Mutating a nanobody against a bacterial pyridoxamine 5'-phosphate oxidase N-terminal domain-containing protein

The target is a bacterial pyridoxamine 5'-phosphate oxidase N-terminal domain-containing protein.

Target sequence: MLTPRAEALIQRARVARLATASSEAEPHVVPICFAYDGMAFYSVLDAKPKRVAAERLKRVRNIRANPRVALLIDEYDEEWSRLQYVLILGEAELLASGEEHARALARLREKYPRYREMSLDAAVVIKIRPRRAIFWSAAEAP

Starting nanobody, numbered sequentially along the chain: EVQLVESGGGVVQPGGSLRLSCVASRISFSSSDMAWYRQTPGNQRDWLATITSKGYAAYADSVKGRFTVSRDNAKNTVYLQMNSLRPEDTALYYCRDLNNDYWGQGTLVTVSS

Folding the sequences together gives this model.
């Protein structure tokens, strides 16, 4: 369960950092677009130009080998009293089709206009189910 | 105390159309994703369509191009427009509130000559 302040940060954020690890504990961290439905986070491995296809496959290989992931959503401000982040420790799984896959894509298209223009019905969706959430804010409760 | 009430079912000829409605009696409808399912005897419920709280829709392959989901948040209602109906569309049709996991009682659609 997330606090209202953590949910507010999640809802306004457009990019998160997804950390995965190989079976040998080799870390991998990349930026992702995401949608949150109040229960899980979703990101799509889309056809947008990205670095080589191998980087895309690494996330998939890591998640299949080790579903434990971390998702960081943060906010930088030159007024440091406004610094915040949410760290989500969770488990990832891959969705290729079906009802939840279709709902995830609908949520992503709702949030990101660019996805409305793309053929994503066959794209893999990463679902991240939170196990633990850590909210931090430099502004203490006054 | 949430109730979802489907209506609009009935008997229709193949190739015909029906519009189903699902009325919610809860104040949170405008923030919920809603979905339609159908069930034939002896089978699990099949997902047909989902509409997000802001109106973005997704469909199962079996109904794409024939069925359209829409919503009217002012009336707490979600609709399923079903066109070009076939005998295999005969089923009990349910709506579901995906955010709160509530189901309606269902409305029967029969497509027969």
């Amino acid at each position: 369960m997330l606090t209202p302040r953590a949910e507010a940060l999640i809802q306004r954020a457009r990019v998160a950092r997804l950390a995965t690890a190989s079976s040998e504990a080799e870390p991998h961290v990349v930026p992702i677009c995401f949608a949150y439905d109040g229960m899980a986070f979703y990101s799509v491995l889309d056809a947008k130009p990205k670095r080589v296809a191998a980087e895309r496959l690494k996330r998939v290989r890591n998640i299949r080998a080790n579903p434990r992931v971390a998702l960081l959503i943060d906010e930088y401000d030159e007024e440091w009293s406004r610094l915040q982040y949410v760290l989500i420790l969770g488990e990832a799984e891959l969705l290729a089709s079906g009802e939840e896959h279709a709902r995830a894509l609908a949520r992503l298209r709702e949030k990101y206009p660019r996805y409305r223009e793309m053929s994503l019905d066959a794209a893999v969706v990463i679902k991240i189910r939170p196990r633990r959430a850590i909210f931090w804010s430099a502004a203490e409760a006054p | 105390e949430v109730q979802l009430v489907e209506s609009g079912g009935g008997v229709v000829q193949p190739g015909g159309s029906l519009r189903l409605s699902c009325v919610a009696s809860r104040i949170s409808f405008s923030s919920s994703d809603m979905a339609w399912y159908r069930q034939t005897p002896g089978n699990q419920r099949d997902w047909l369509a989902t509409i997000t709280s802001k109106g973005y829709a997704a469909y199962a392959d079996s109904v794409k191009g024939r069925f359209t989901v829409s919503r009217d948040n002012a009336k707490n209602t979600v609709y399923l427009q079903m066109n070009s109906l076939r005998p295999e569309d005969t089923a009990l049709y349910y709506c579901r509130d995906l955010n709160n996991d509530y189901w309606g009682q269902g409305t029967l659609v029969t497509v027969s000559s």

All structures and all gains, losses and neutral outcomes described here are computed, not measured.

What does N99->Q do in the binder's CDR3 loop?

Result: The predicted effect is neutral, so the starting design remains the parent sequence. N99 only grazes target D37, R103 and R107, and the longer glutamine has similarly faint contact with D37, M39 and R107.

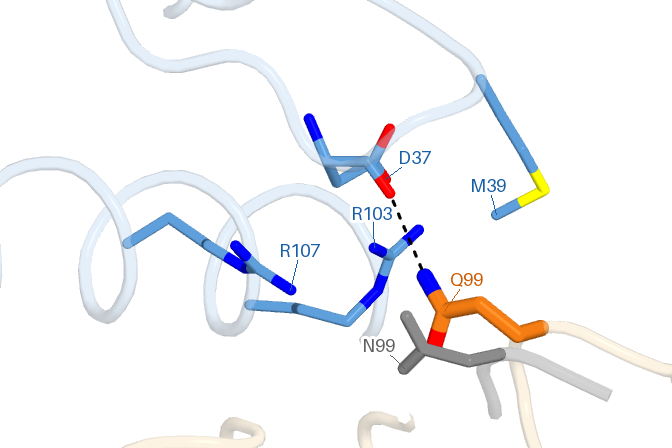
N99->Q, with the old side chain gray, the new one orange, and target D37, M39, R103 and R107 blue. Here and below, any dashes link polar atoms that lie close in one sampled model; the discussion ignores those that don't recur across predictions.

How does the binder fare with T50->G in CDR2?

Result: The predicted effect is strongly negative, and T50 stays. Threonine rests against target R103, whereas the glycine candidate cannot be placed reliably on the target. Losing the side chain probably removes that support and may loosen the backbone.

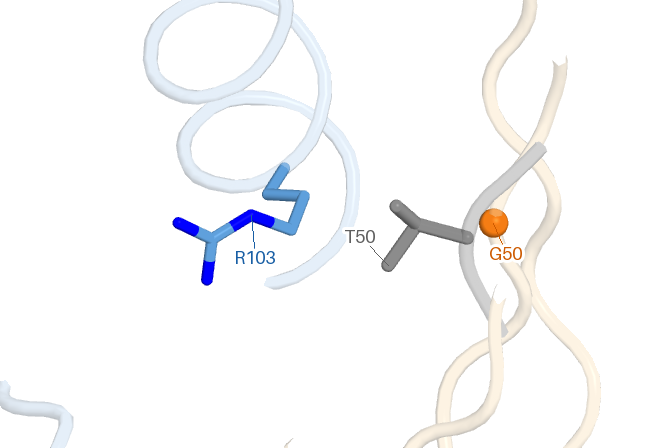
T50->G beside target R103.

What follows from A58->F in the binder's CDR2?

Result: A large negative effect is predicted, and A58 is retained. Its methyl group touches target A102, but with phenylalanine no dependable complex emerges. Two alanines in contact suggest a close approach with little room for a ring.

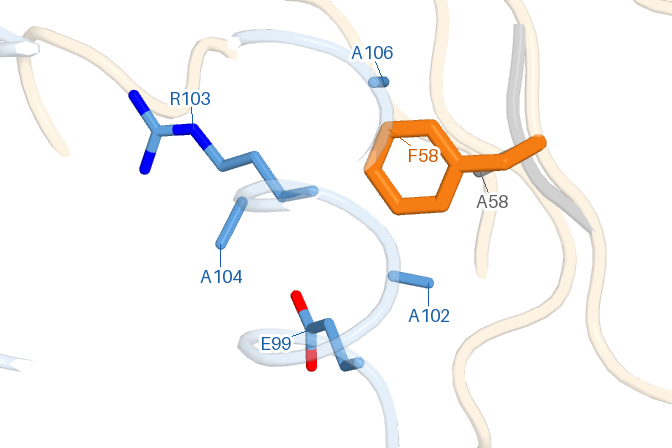
A58->F laid onto the parent's pose, near target A102, R103 and A106.

What happens with the binder framework mutation R96->T?

Result: The prediction is strongly negative, so the mutation is dropped. R96 forms a salt bridge with target E99, and the threonine candidate has no clear binding position. A short, uncharged side chain presumably cannot replace that pairing.

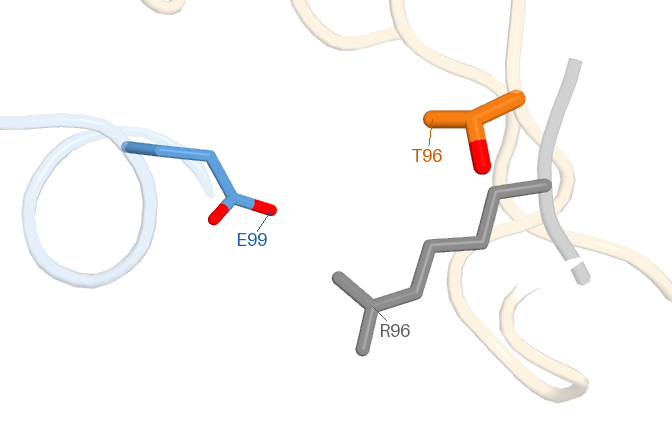
R96->T beside target E99.

How does T50->Q in CDR2 affect the binder?

Result: The predicted effect is large and negative, leaving the parent sequence unchanged. Threonine's contact with target R103 gives way to an uncertain arrangement. Since glycine also fares badly, the site may need a compact side chain, with glutamine too long to fit.

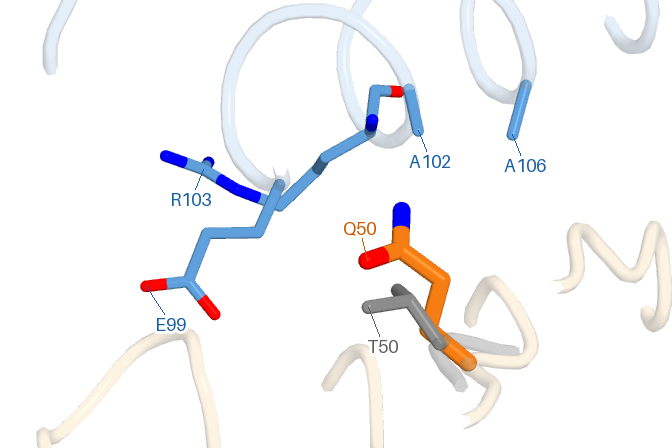
T50->Q with target E99, A102, R103 and A106.

What does D33->L do in the binder's CDR1?

Result: It has a strongly negative predicted effect and is discarded. D33 lies against target R103 and forms salt bridges with both R103 and R107. Leucine offers these arginines no countercharge, which may explain why the candidate lacks a convincing pose.

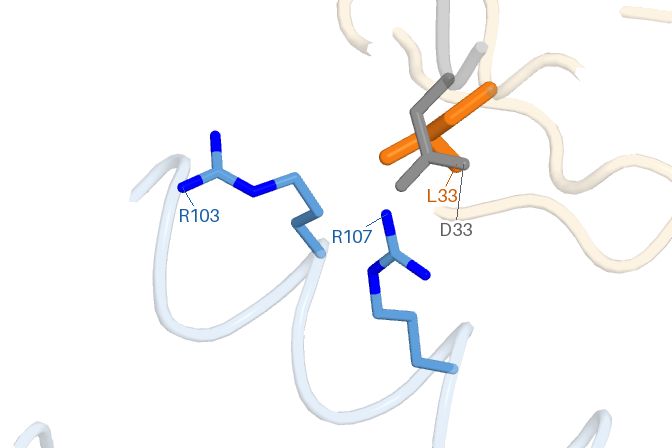
D33->L with target R103 and R107.

What comes of Y56->E in the binder's CDR2?

Result: The predicted effect is sharply negative, and the mutation is set aside. Y56 contacts target E110 and R116 and hydrogen-bonds to the latter. With glutamate the docking becomes unreliable, plausibly because a broad ring is exchanged for a negative charge beside E110.

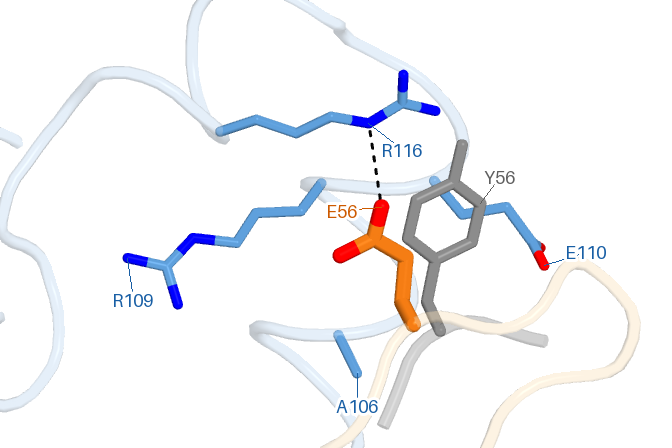
Y56->E with target A106, R109, E110 and R116.

What comes of Y56->I at the same position?

Result: The predicted effect is positive, and this candidate becomes the parent sequence. Isoleucine gives up the contact and hydrogen bond with target R116, keeps E110 and gains A106. Elsewhere, binder T50 loses contact with target R103. A branched, nonpolar side chain seems to fit this helix well enough to outweigh those losses.

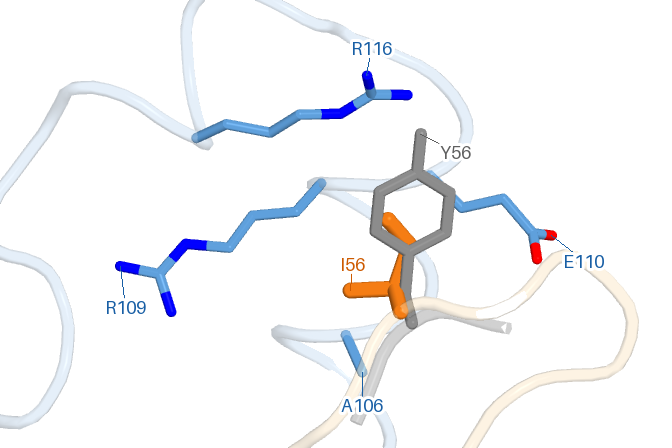
Y56->I with target A106, R109, E110 and R116.

How does the binder respond to L98->G in CDR3?

Result: A strongly negative effect is predicted, so the parent sequence stands. L98 leans on target R103, and the glycine candidate has no trustworthy placement. Arginine has a hydrocarbon stretch below its charged tip, which leucine probably helps to cover.

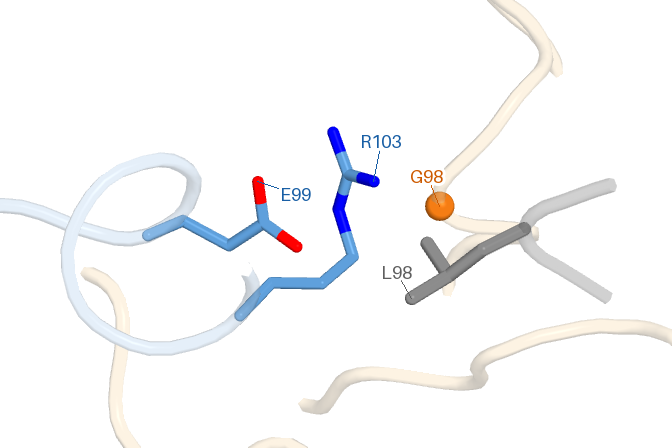
L98->G with target E99 and R103.

What is the effect of T52->A in the binder's CDR2?

Result: The predicted effect is strongly positive, and A52 joins I56 in the parent sequence. T52 touches target A106 and hydrogen-bonds to E110, while alanine sits against both without that bond. New backbone hydrogen bonds link binder S31 to target R107 and binder G55 to target E110, and binder T50 regains target R103. The smaller side chain may let the loops settle closer to the helix.

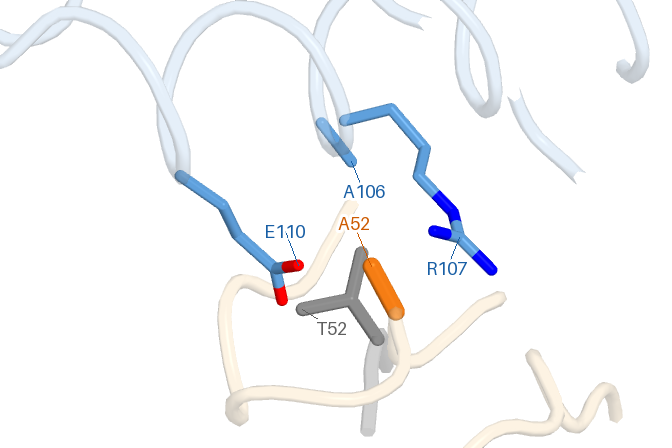
T52->A with target A106, R107 and E110.

What does T50->K in CDR2 do to this binder?

Result: The prediction is strongly negative, and threonine is kept. T50 meets target R103 in the parent, but the lysine candidate cannot be positioned with confidence. Lysine's length fits the idea of a size-limited site, and its charge may also repel R103.

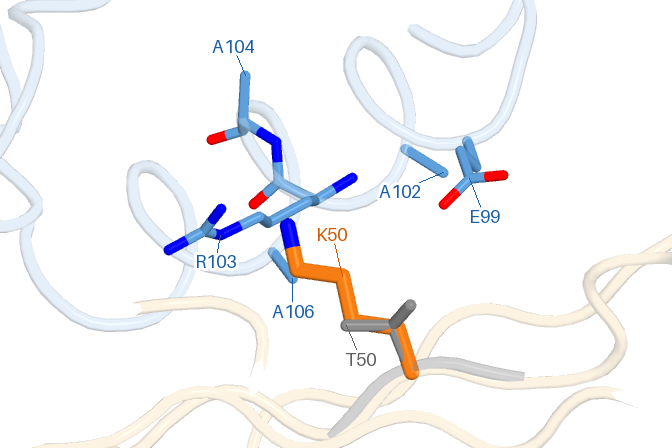
T50->K laid onto the parent's pose, near target E99, A102, R103 and A106.

How does L98->I in the binder's CDR3 turn out?

Result: A positive effect is predicted, and I98 is carried forward with A52 and I56. Like leucine, isoleucine lies against target R103. Binder N99 now rests on target M39, while binder D33 comes near the like-charged target D37, a possible cost. Branching nearer the backbone may shift CDR3 into a better overall fit.

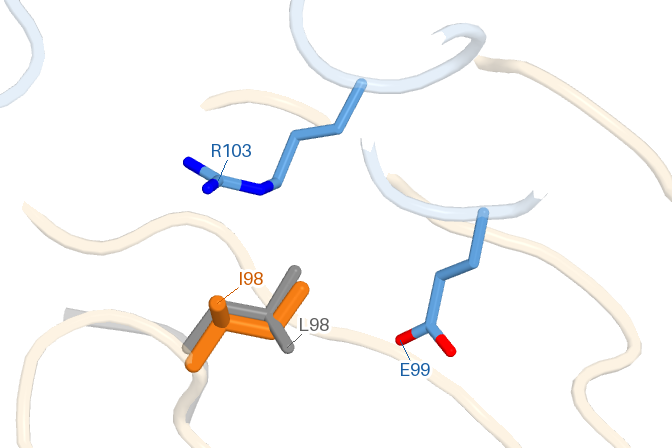
L98->I with target E99 and R103.

What follows from A52->R in the binder's CDR2?

Result: The predicted effect is heavily negative, so A52 remains. Alanine nestles against target A106 and E110, whereas arginine yields no reliable complex. It could in principle pair with E110, but the ranking of alanine over threonine and arginine suggests that space matters more here.

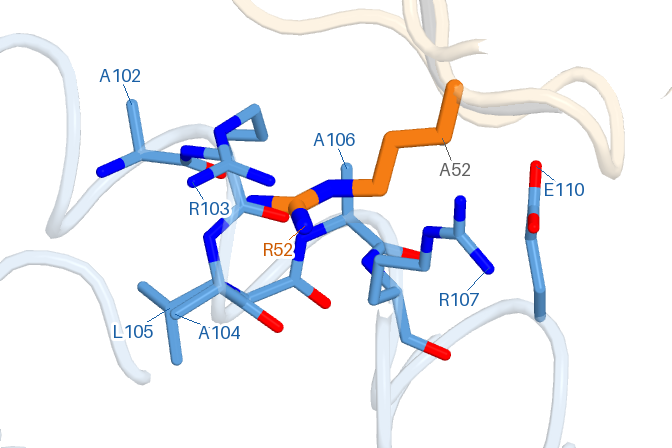
A52->R laid onto the parent's pose, near target R103, A106, R107 and E110.

What does S31->R do in the binder's CDR1?

Result: The predicted effect is neutral, and the parent keeps serine. Both residues make a backbone hydrogen bond to target R107, an interaction that need not depend on the side chain.

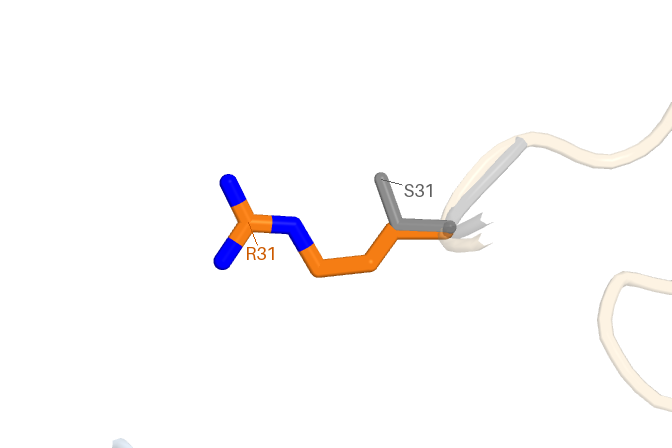
S31->R, with no target residue close enough to be drawn.

How does the binder fare with N99->V in CDR3?

Result: A large negative effect is predicted, and N99 stays. In the current parent, asparagine touches target M39 and hydrogen-bonds to the backbone of target D37. Valine contacts both residues but loses the bond, the likely cause of the decline. Glutamine, neutral in an earlier parent that lacks this bond, preserves a polar amide.

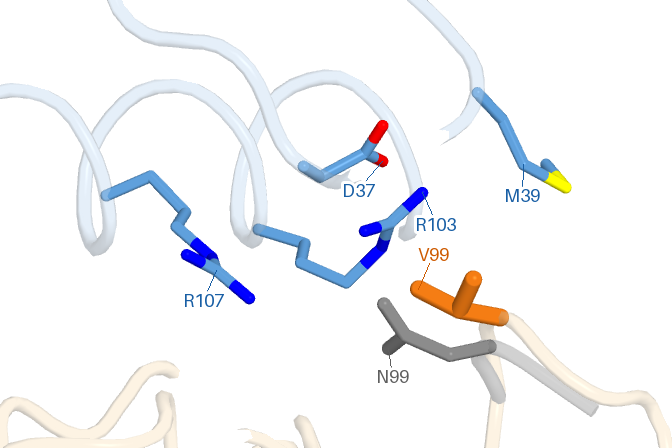
N99->V with target D37, M39, R103 and R107.

What happens with S31->D in the binder's CDR1?

Result: Essentially no change is predicted, and the mutation is not adopted. The backbone hydrogen bond to target R107 persists. Tolerance of either charge suggests that this side chain contributes little to the interface.

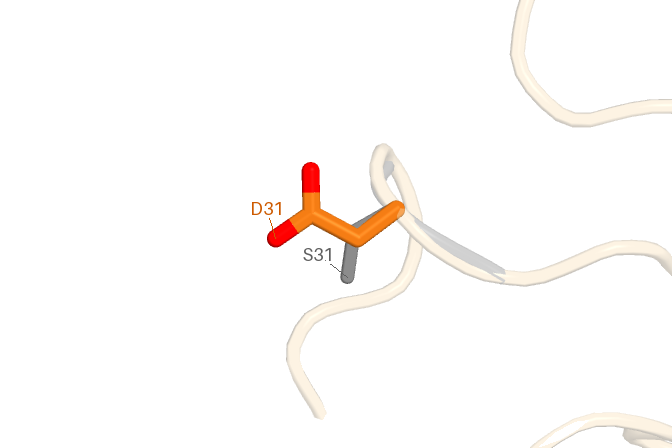
S31->D, with no target residue near enough to be shown.

The best design overall carries T52->A + Y56->I + L98->I, and the predicted effect relative to the start is strongly positive, with a confidently modelled interface.

Final sequence: EVQLVESGGGVVQPGGSLRLSCVASRISFSSSDMAWYRQTPGNQRDWLATIASKGIAAYADSVKGRFTVSRDNAKNTVYLQMNSLRPEDTALYYCRDINNDYWGQGTLVTVSS

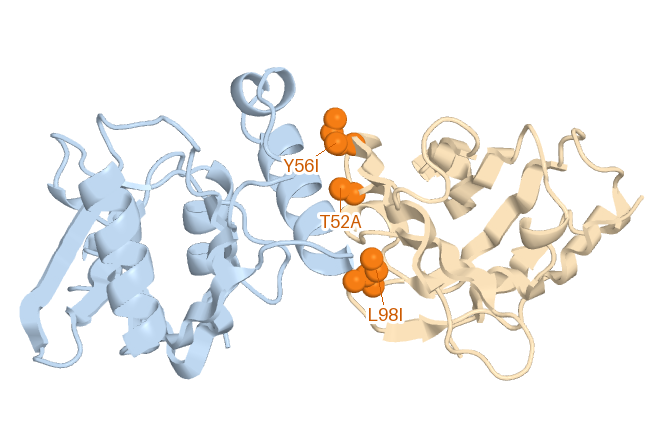
The final complex, with the target pale blue, the binder pale orange and the side chains from T52->A + Y56->I + L98->I as orange spheres.

The predictions favor a binder that matches the charges on the target's helical face and fits closely between them. Binder D33 supplies an acid for target R103 and R107, and binder R96 a base for target E99. The modelled framework also pairs K64 with target D121 and sets Y37 and W47 against target E99, although no candidate tests these positions.

For packing, the predictions favor alanine at binder positions 52 and 58, facing target A106 and A102 respectively. They prefer isoleucine at 56, against target A106, R109 and E110, and compact T50 and nonpolar I98 against target R103. Binder N99 adds a polar amide for the backbone of target D37. Binder S31, K54 and G55 hydrogen-bond through their backbones, and position 31 accepts either charge.

On the binder, the predictions argue against long or bulky side chains at 50, 52 and 58, glycine at 50 or 98, glutamate at 56, valine at 99, and removing the charge at 33 or 96.